The target is a plasmid stabilization protein from Candidatus Kaiserbacteria.

Target sequence: MDRNQKFLKRLSNKEFDAVEHILRKILVRDTSSLDIKKLSSYKDVYRVRIGSIRIIFLDTGNHTEVLEISRRSEKTYKDF

Starting nanobody, numbered sequentially along the chain: EVQLVESGGGLVQAGGSLRLSCVASGINGGLIGMAWYRQPPGNERDWVATIFRRGPVSADSVKGRFTVSRDNAKNTLYLQMNSLEPEDTATYYCWDLITKIWGQGTLVTVSS

Predicted structure:
Amino acid sequence: MDRNQKFLKRLSNKEFDAVEHILRKILVRDTSSLDIKKLSSYKDVYRVRIGSIRIIFLDTGNHTEVLEISRRSEKTYKDF
Amino acid sequence: EVQLVESGGGLVQAGGSLRLSCVASGINGGLIGMAWYRQPPGNERDWVATIFRRGPVSADSVKGRFTVSRDNAKNTLYLQMNSLEPEDTATYYCWDLITKIWGQGTLVTVSS
Repeated sequence: MDRNQKFLKRLSNKEFDAVEHILRKILVRDTSSLDIKKLSSYKDVYRVRIGSIRIIFLDTGNHTEVLEISRRSEKTYKDF
Repeated sequence: EVQLVESGGGLVQAGGSLRLSCVASGINGGLIGMAWYRQPPGNERDWVATIFRRGPVSADSVKGRFTVSRDNAKNTLYLQMNSLEPEDTATYYCWDLITKIWGQGTLVTVSS
């Protein structure tokens, strides 16, 4: 099972809903309230934080792809 | 292992309708969003719509004409396409947002 799938499966329903809500906002470009930073070492790669959860994602303008989802204290993988 | 298989593509006249299906297998929980993309001939893949537990979001170019739905019991994602135009001609792909798995694609051709 995919690493990100495993992580999502362990979330509480409340946490899952929060992650879904954030991803939905990113897709519709409603991002002004979000804690997003661009990761300058990569093209079109961003990080968003939701409480203790961190999502690394690719956003090319018309394509959004989750690269990694984890707790903030966990290792970040470089191979996206 | 997640696999996505699209079906329902074909030839249709402008103004017509088609319904595409994407059957997901190997689903074991932890999936959050499934999407439709399309690739017109000679062009890049473009996002069409994504469905979440709380409902769909769609690209502006297809709002009002395309509807995304999901049957969780069958692990199937649907794309209902109405008022089709020649510009909708493309290979349509199912995509999983988390696992980044693509389906094989199903061709839709809209003739004038």

All structures and effects on binding described here come from a prediction model, and none from a laboratory measurement.

Following G30N/I32T/T50N/K100R, the complex shows impaired predicted binding relative to the starting design, which remains the reference. In CDR1, N30 reaches target F16 and T32 adds a hydrogen bond to target E20. In CDR3, R100 trades a hydrogen bond to the target's V66 backbone for a salt bridge with E65 and contact with L67. Binder P56, however, loses its backbone hydrogen bond to target R24, and CDR2's N50 sets a polar amide against the target's hydrophobic L27, which may offset the gains.

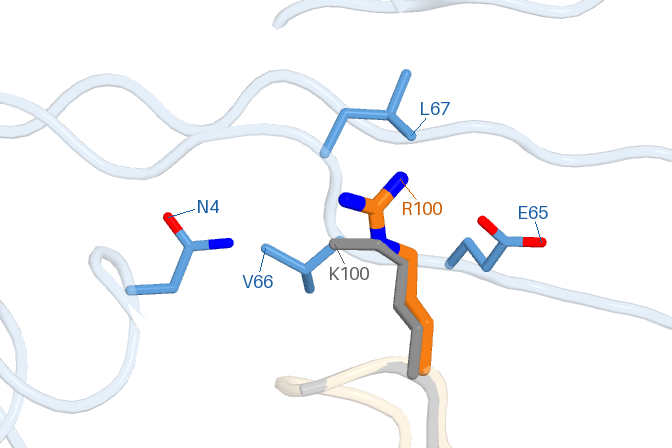
K100R near target E65, V66 and L67, with the old side chain gray, the new one orange and target residues blue. Dashes in these pictures mark polar contacts in a single prediction; the description keeps to bonds found in a majority of the models.

The predicted effect of L31I/R53E/L97G/T99W is strongly detrimental, and the model cannot place this mutant reliably. In the reference, binder R53 lies against target F16 and E20, so a glutamate there would probably be repelled by E20 and nearby D17. L97G also removes the side chain that meets target V66.

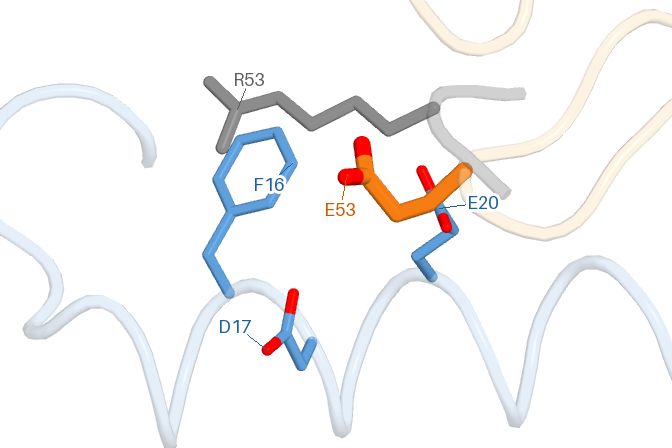
R53E overlaid on the reference pose, beside target F16, D17 and E20.

If T99L/K100R is engineered into the binder, the target is expected to find it a tighter partner, and this mutant becomes the reference. L99 keeps the contact with target Q5 and extends to D2. R100 again pairs its charge with E65 and touches L67, while binder L97 gains target T64 and E65. CDR3 thus covers more of the target's strand, and the first mutant's setback probably came from edits other than K100R.

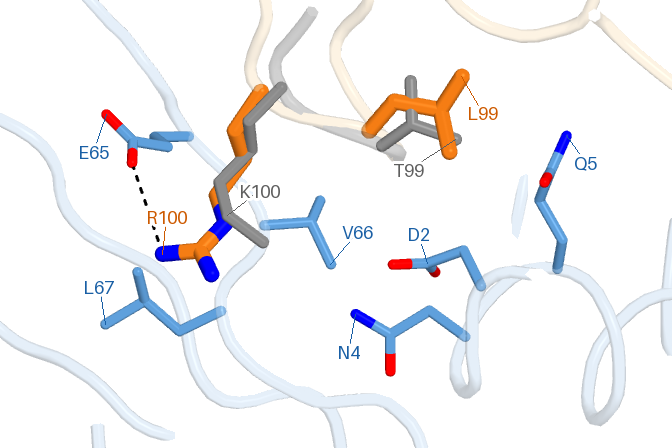
T99L and K100R with target D2, Q5, E65 and L67.

The computed affinity conferred by F52Y/G55S trails that of the reference by a wide margin. In CDR2, Y52 meets the same helical target residues as the phenylalanine: E20, L23, R24 and L27. S55, however, only grazes R24, where the glycine made a backbone hydrogen bond. The loop may need glycine's flexibility, or the added hydroxyl at 52 may suit its leucine-lined site poorly.

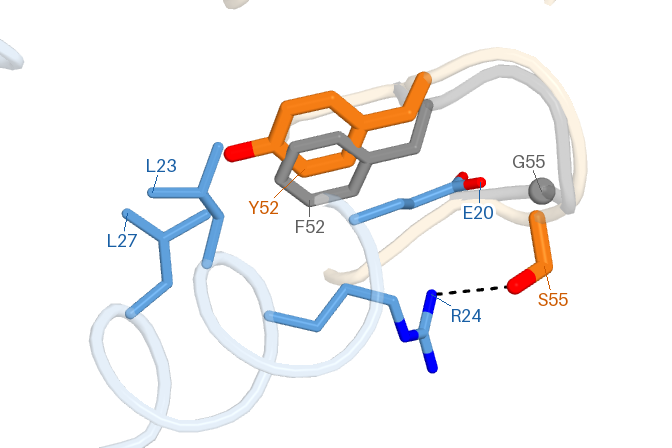
F52Y and G55S against target E20, L23, R24 and L27.

T50L/L99I renders the binder much less potent in the prediction. I99 retains target D2 and Q5, and L50 adds target R24 to its contact with L27. In the binder's framework, though, Y37 loses target H63 and W47 slides from target L27 to V28. The bulkier residue at 50 may be nudging this face out of position.

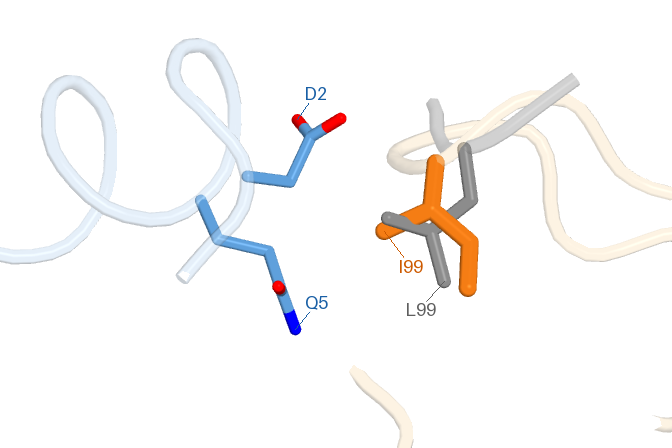
L99I next to target D2 and Q5.

Following I32M/L99F/R100H, modelled binding is severely impaired. M32 extends beyond target L8 and F16 to V19, E20 and L23, and F99 keeps D2 and Q5. H100 gains a hydrogen bond to the target's V66 backbone but gives up the E65 salt bridge, and binder G55 loses its bond to target R24. Broader contact apparently does not repay those polar losses.

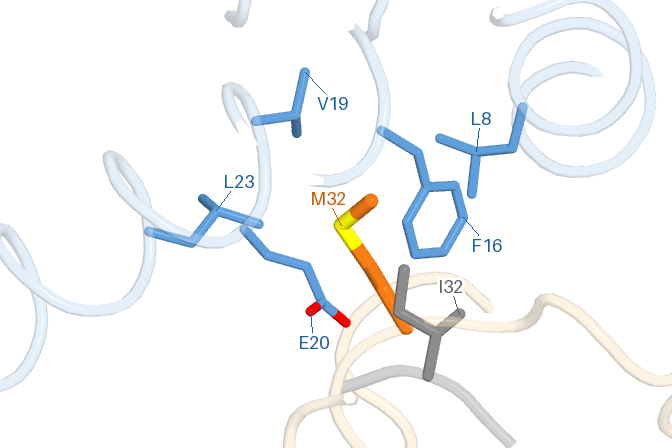
I32M among target L8, F16, V19, E20 and L23.

The effect of I32H/R54H/R100N on predicted binding is highly unfavorable. H32 keeps target F16 but loses L8. Both arginines had formed salt bridges, R54 with target D17 and R100 with target E65. Now H54 hardly reaches the helix, losing a backbone hydrogen bond to E20 as well, and N100 offers E65 only a neutral hydrogen bond. Removing two positive charges probably costs something on this acidic surface.

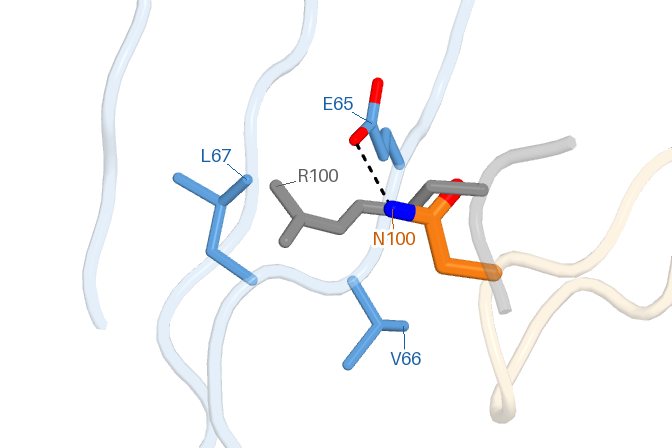
R100N beside target E65, V66 and L67.

With N28T/G33F/S58G/L97M, the target is predicted to find the binder a tighter partner, so this mutant is the new reference. Binder G33 had no stable contact, whereas F33 settles against target L8, F16, E20 and L23, a largely hydrophobic patch well suited to an aromatic ring. M97 keeps target V66 and reaches L27, though it gives up T64, E65 and a backbone hydrogen bond. T28 and G58 make no lasting contact. F33 is the likeliest source of the gain, but it is not tested alone.

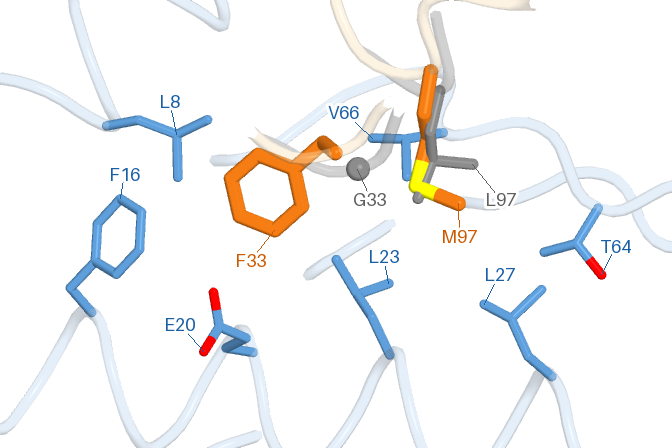
G33F and L97M with target L8, F16, E20, L23, L27 and V66.

The predicted affinity conferred by L31I/R54G/W95Q exceeds that of the reference, and these edits are carried forward. By this point binder R54 makes only a backbone hydrogen bond to target E20; G54 keeps it and adds another to R24. In CDR3, Q95 replaces tryptophan's contacts with target H63 and E65 with a hydrogen bond to the T64 backbone, which binder Y37 now also bonds. Position 31 stays out of contact. Smaller residues plausibly allow a closer fit at both helix and strand.

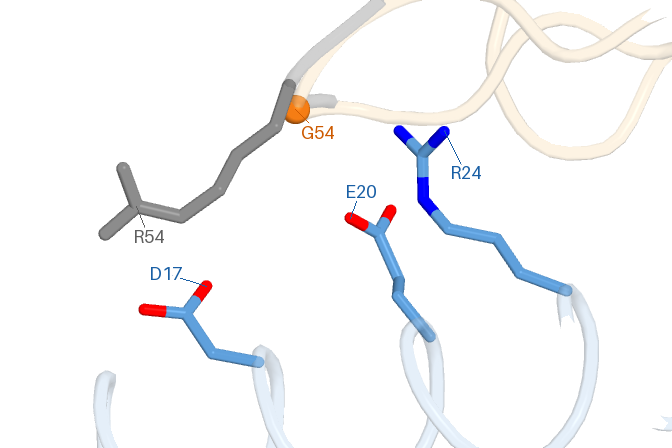
R54G beside target D17, E20 and R24.

T28A/T50G/G54I is predicted to make the binder far less potent. G50 abandons target L27, I54 loses the backbone hydrogen bonds to target E20 and R24, and binder P56 also releases R24. A branched side chain at 54 probably hinders the conformation that lets CDR2 follow the helix. Position 28 had little contact to lose.

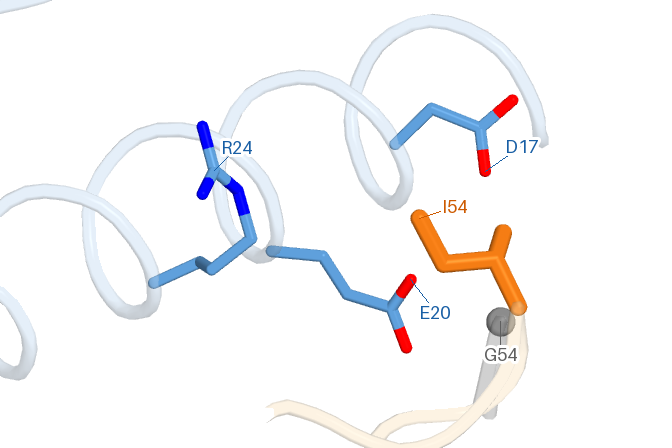
G54I near target D17, E20 and R24.

Following F33W/F52W/M97V/R100W, predicted binding falls sharply and no trustworthy pose emerges. The binder's two phenylalanines share target E20 and L23 in the reference, so enlarging both may overcrowd that site. W100 also removes the positive charge beside target E65.

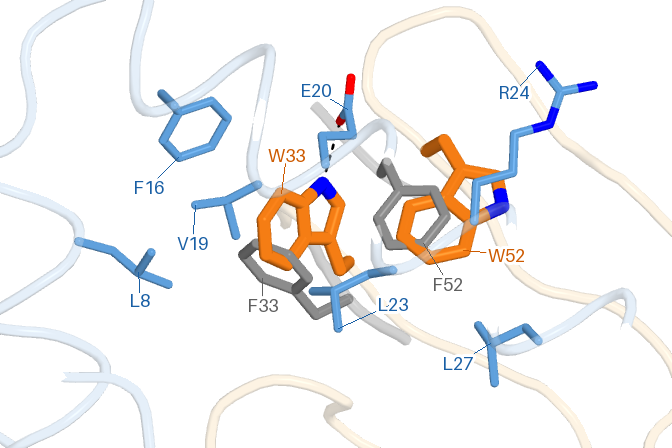
F33W and F52W with target L8, F16, E20, L23, R24 and L27.

The computed effect of F33P/M97L/L99R is detrimental. P33 leaves the target patch around F16 and L23, although binder I31 moves onto L8, K9 and F16. L97 exchanges target L23 for the strand residues T64 to V66, and R99 adds a hydrogen bond to target Q5. Binder R45 and R100 lose hydrogen bonds to target N62 and V66. The new contacts seem to compensate only partly for these bonds and the missing ring.

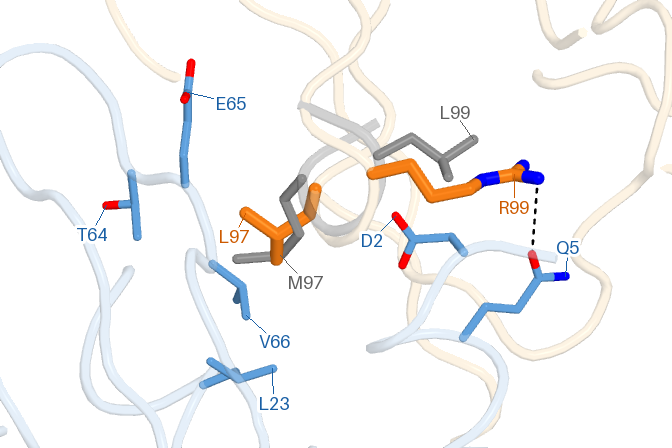
M97L and L99R with target D2, Q5, L23, T64, E65 and V66.

If T28S/I32M/F33P/M97L is introduced, the target is expected to find a much looser partner. P33 only brushes target E20, L97 returns to the strand, and the same two hydrogen bonds disappear. M32 reaches target Q5 and L8, while S28 stays marginal. Here binder I31 gains no contacts, which may explain the steeper decline.

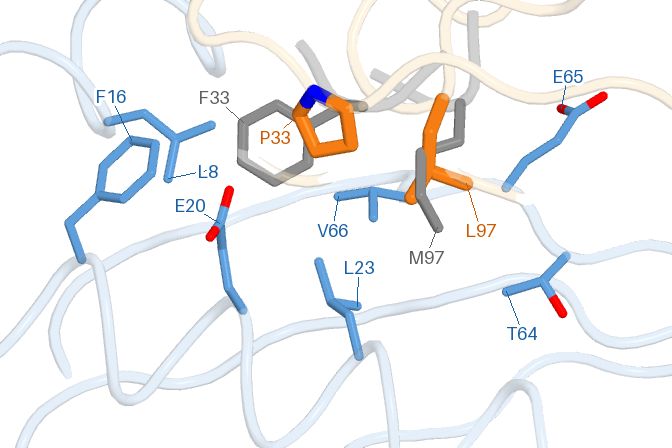
F33P and M97L with target L8, F16, E20, L23 and V66.

The modelled affinity conferred by G55E/M97Y/I98R falls far short of the reference, and the binder's position is uncertain. Binder I98 normally nestles among target N4, L8 and V66, where an arginine would probably bury a charge. Y97 adds bulk near target L23, and E55 replaces a glycine whose backbone bonds to target R24.

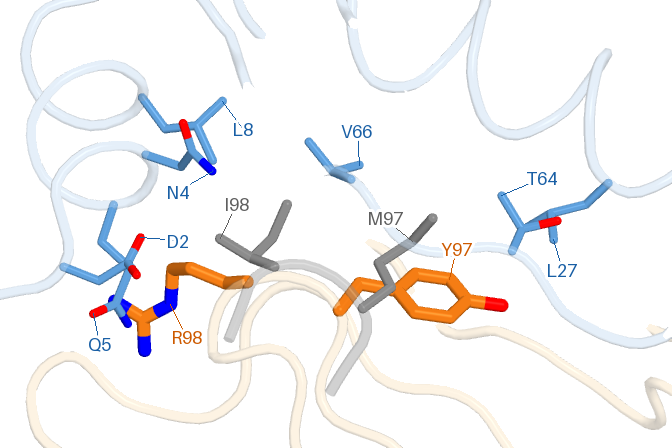
M97Y and I98R overlaid on the reference pose, near target N4, L8, L27 and V66.

F33R/F52Y leaves the binder far less potent by prediction, again without a dependable pose. R33 would bring a charge into the hydrophobic patch of target L8, F16 and L23. F52Y also appeared in an earlier weakened mutant, so it may share the responsibility.

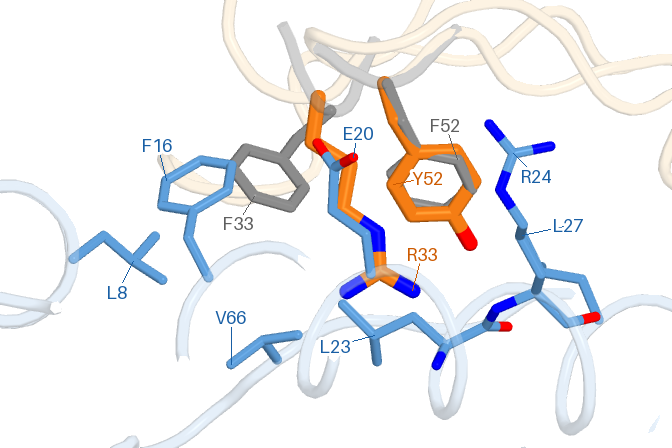
F33R and F52Y overlaid on the reference pose, against target L8, F16, L23 and L27.

Following F33I/F52S/R53S, the complex shows greatly impaired predicted binding. I33 scarcely reaches target L23, and S52 bonds to E20 but leaves L23, R24 and L27. S53 loses the arginine's hydrogen bond to target N13, its salt bridge with D17 and its backbone bond to E20. These shorter side chains appear unable to cover the helix.

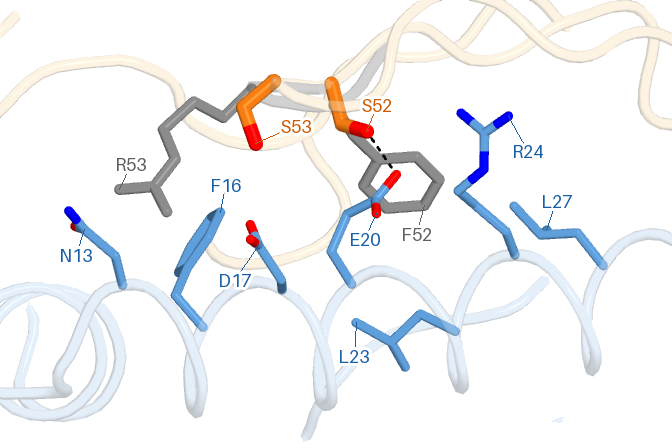
F52S and R53S along target N13, F16, D17, E20, R24 and L27.

The expected effect of F33W/R53I/R100Y is severely detrimental, with no convincing placement on the target. Neither I53 nor Y100 can balance the charge of target D17 or E65, and W33 may be too large for the phenylalanine's site. Without a reliable structure, these remain guesses.

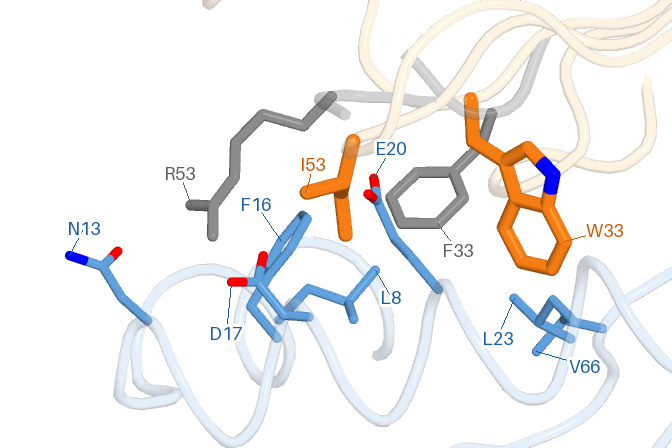
F33W and R53I overlaid on the reference pose, near target L8, F16, D17 and L23.

Given F52Y/P56L/I98L/R100L, the target is predicted to find the binder a much looser partner. The pose shifts: Y52 retains only target R24, and L56 loses proline's backbone bond to it. L98 moves from target N4 and V66 toward F16, while L100 leaves E65 and L67 for V66 and E68. Binder F33 loses target L8 and F16, showing how edits can dislodge an unchanged residue.

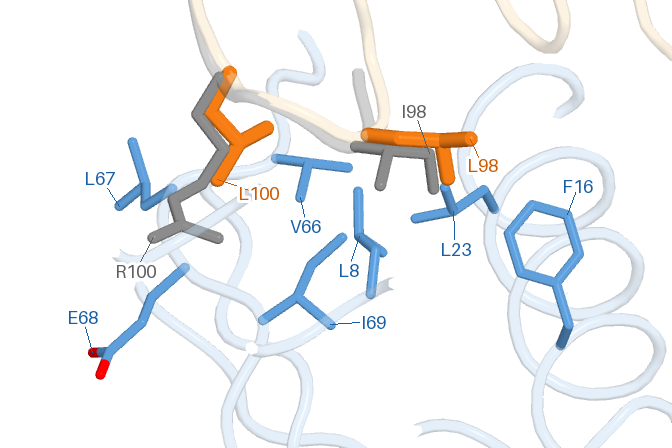
I98L and R100L with the reference binder overlaid on the new pose, near target L8, F16, V66 and E68.

The predicted affinity conferred by R53Y/I98Y lies far below that of the reference, and the model finds no secure pose. Y53 cannot form the salt bridge with target D17, and Y98 is probably too bulky for the space between target N4, L8 and V66.

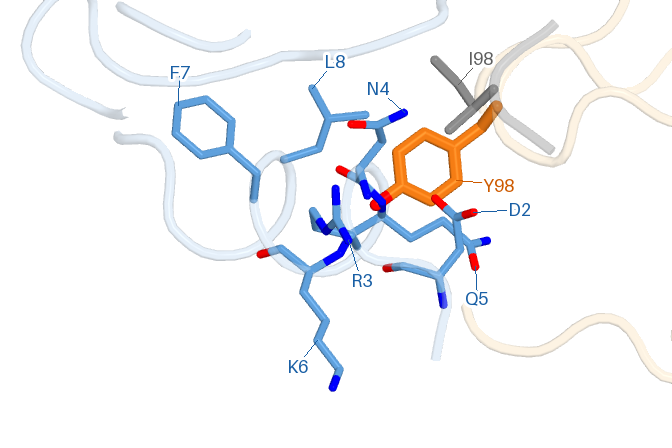
I98Y overlaid on the reference pose, beside target N4, Q5 and L8.

The best design overall carries N28T/L31I/G33F/R54G/S58G/W95Q/L97M/T99L/K100R. It has a confidently modelled interface and is predicted to bind far better than the start.

Final sequence: EVQLVESGGGLVQAGGSLRLSCVASGITGGIIFMAWYRQPPGNERDWVATIFRGGPVGADSVKGRFTVSRDNAKNTLYLQMNSLEPEDTATYYCQDMILRIWGQGTLVTVSS

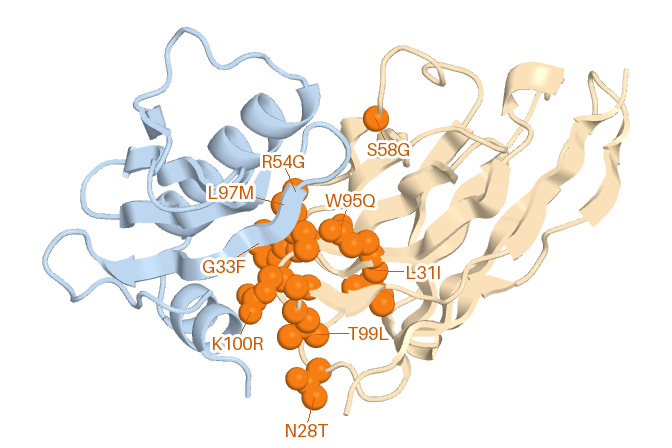
The final complex, with the target pale blue, the binder pale orange and side chains that differ from the start as orange spheres.

Because the edits came in groups, individual preferences remain inferences. Against the target's helices, the predictions favor phenylalanines at binder 33 and 52, covering target L8, F16, L23 and L27, with threonine at binder 50. They favor arginine at 53, facing target N13 and D17, followed by G54, G55 and P56, whose backbones bond to target E20 and R24.

Along the target's strand, they favor binder Q95 and Y37 bonding to the T64 backbone, M97 pairing with the V66 backbone, and R100 beside E65. Binder I98 and L99 supply moderate aliphatic bulk against the target's N-terminal region. The predictions disfavor stripping positive charge from binder 53 or 100, putting charge or larger rings at 33 or 98, replacing F52, and adding side chains at 55 or branching at 54. Extra contacts seldom appear to help when the backbone hydrogen bonds of CDR2 are lost.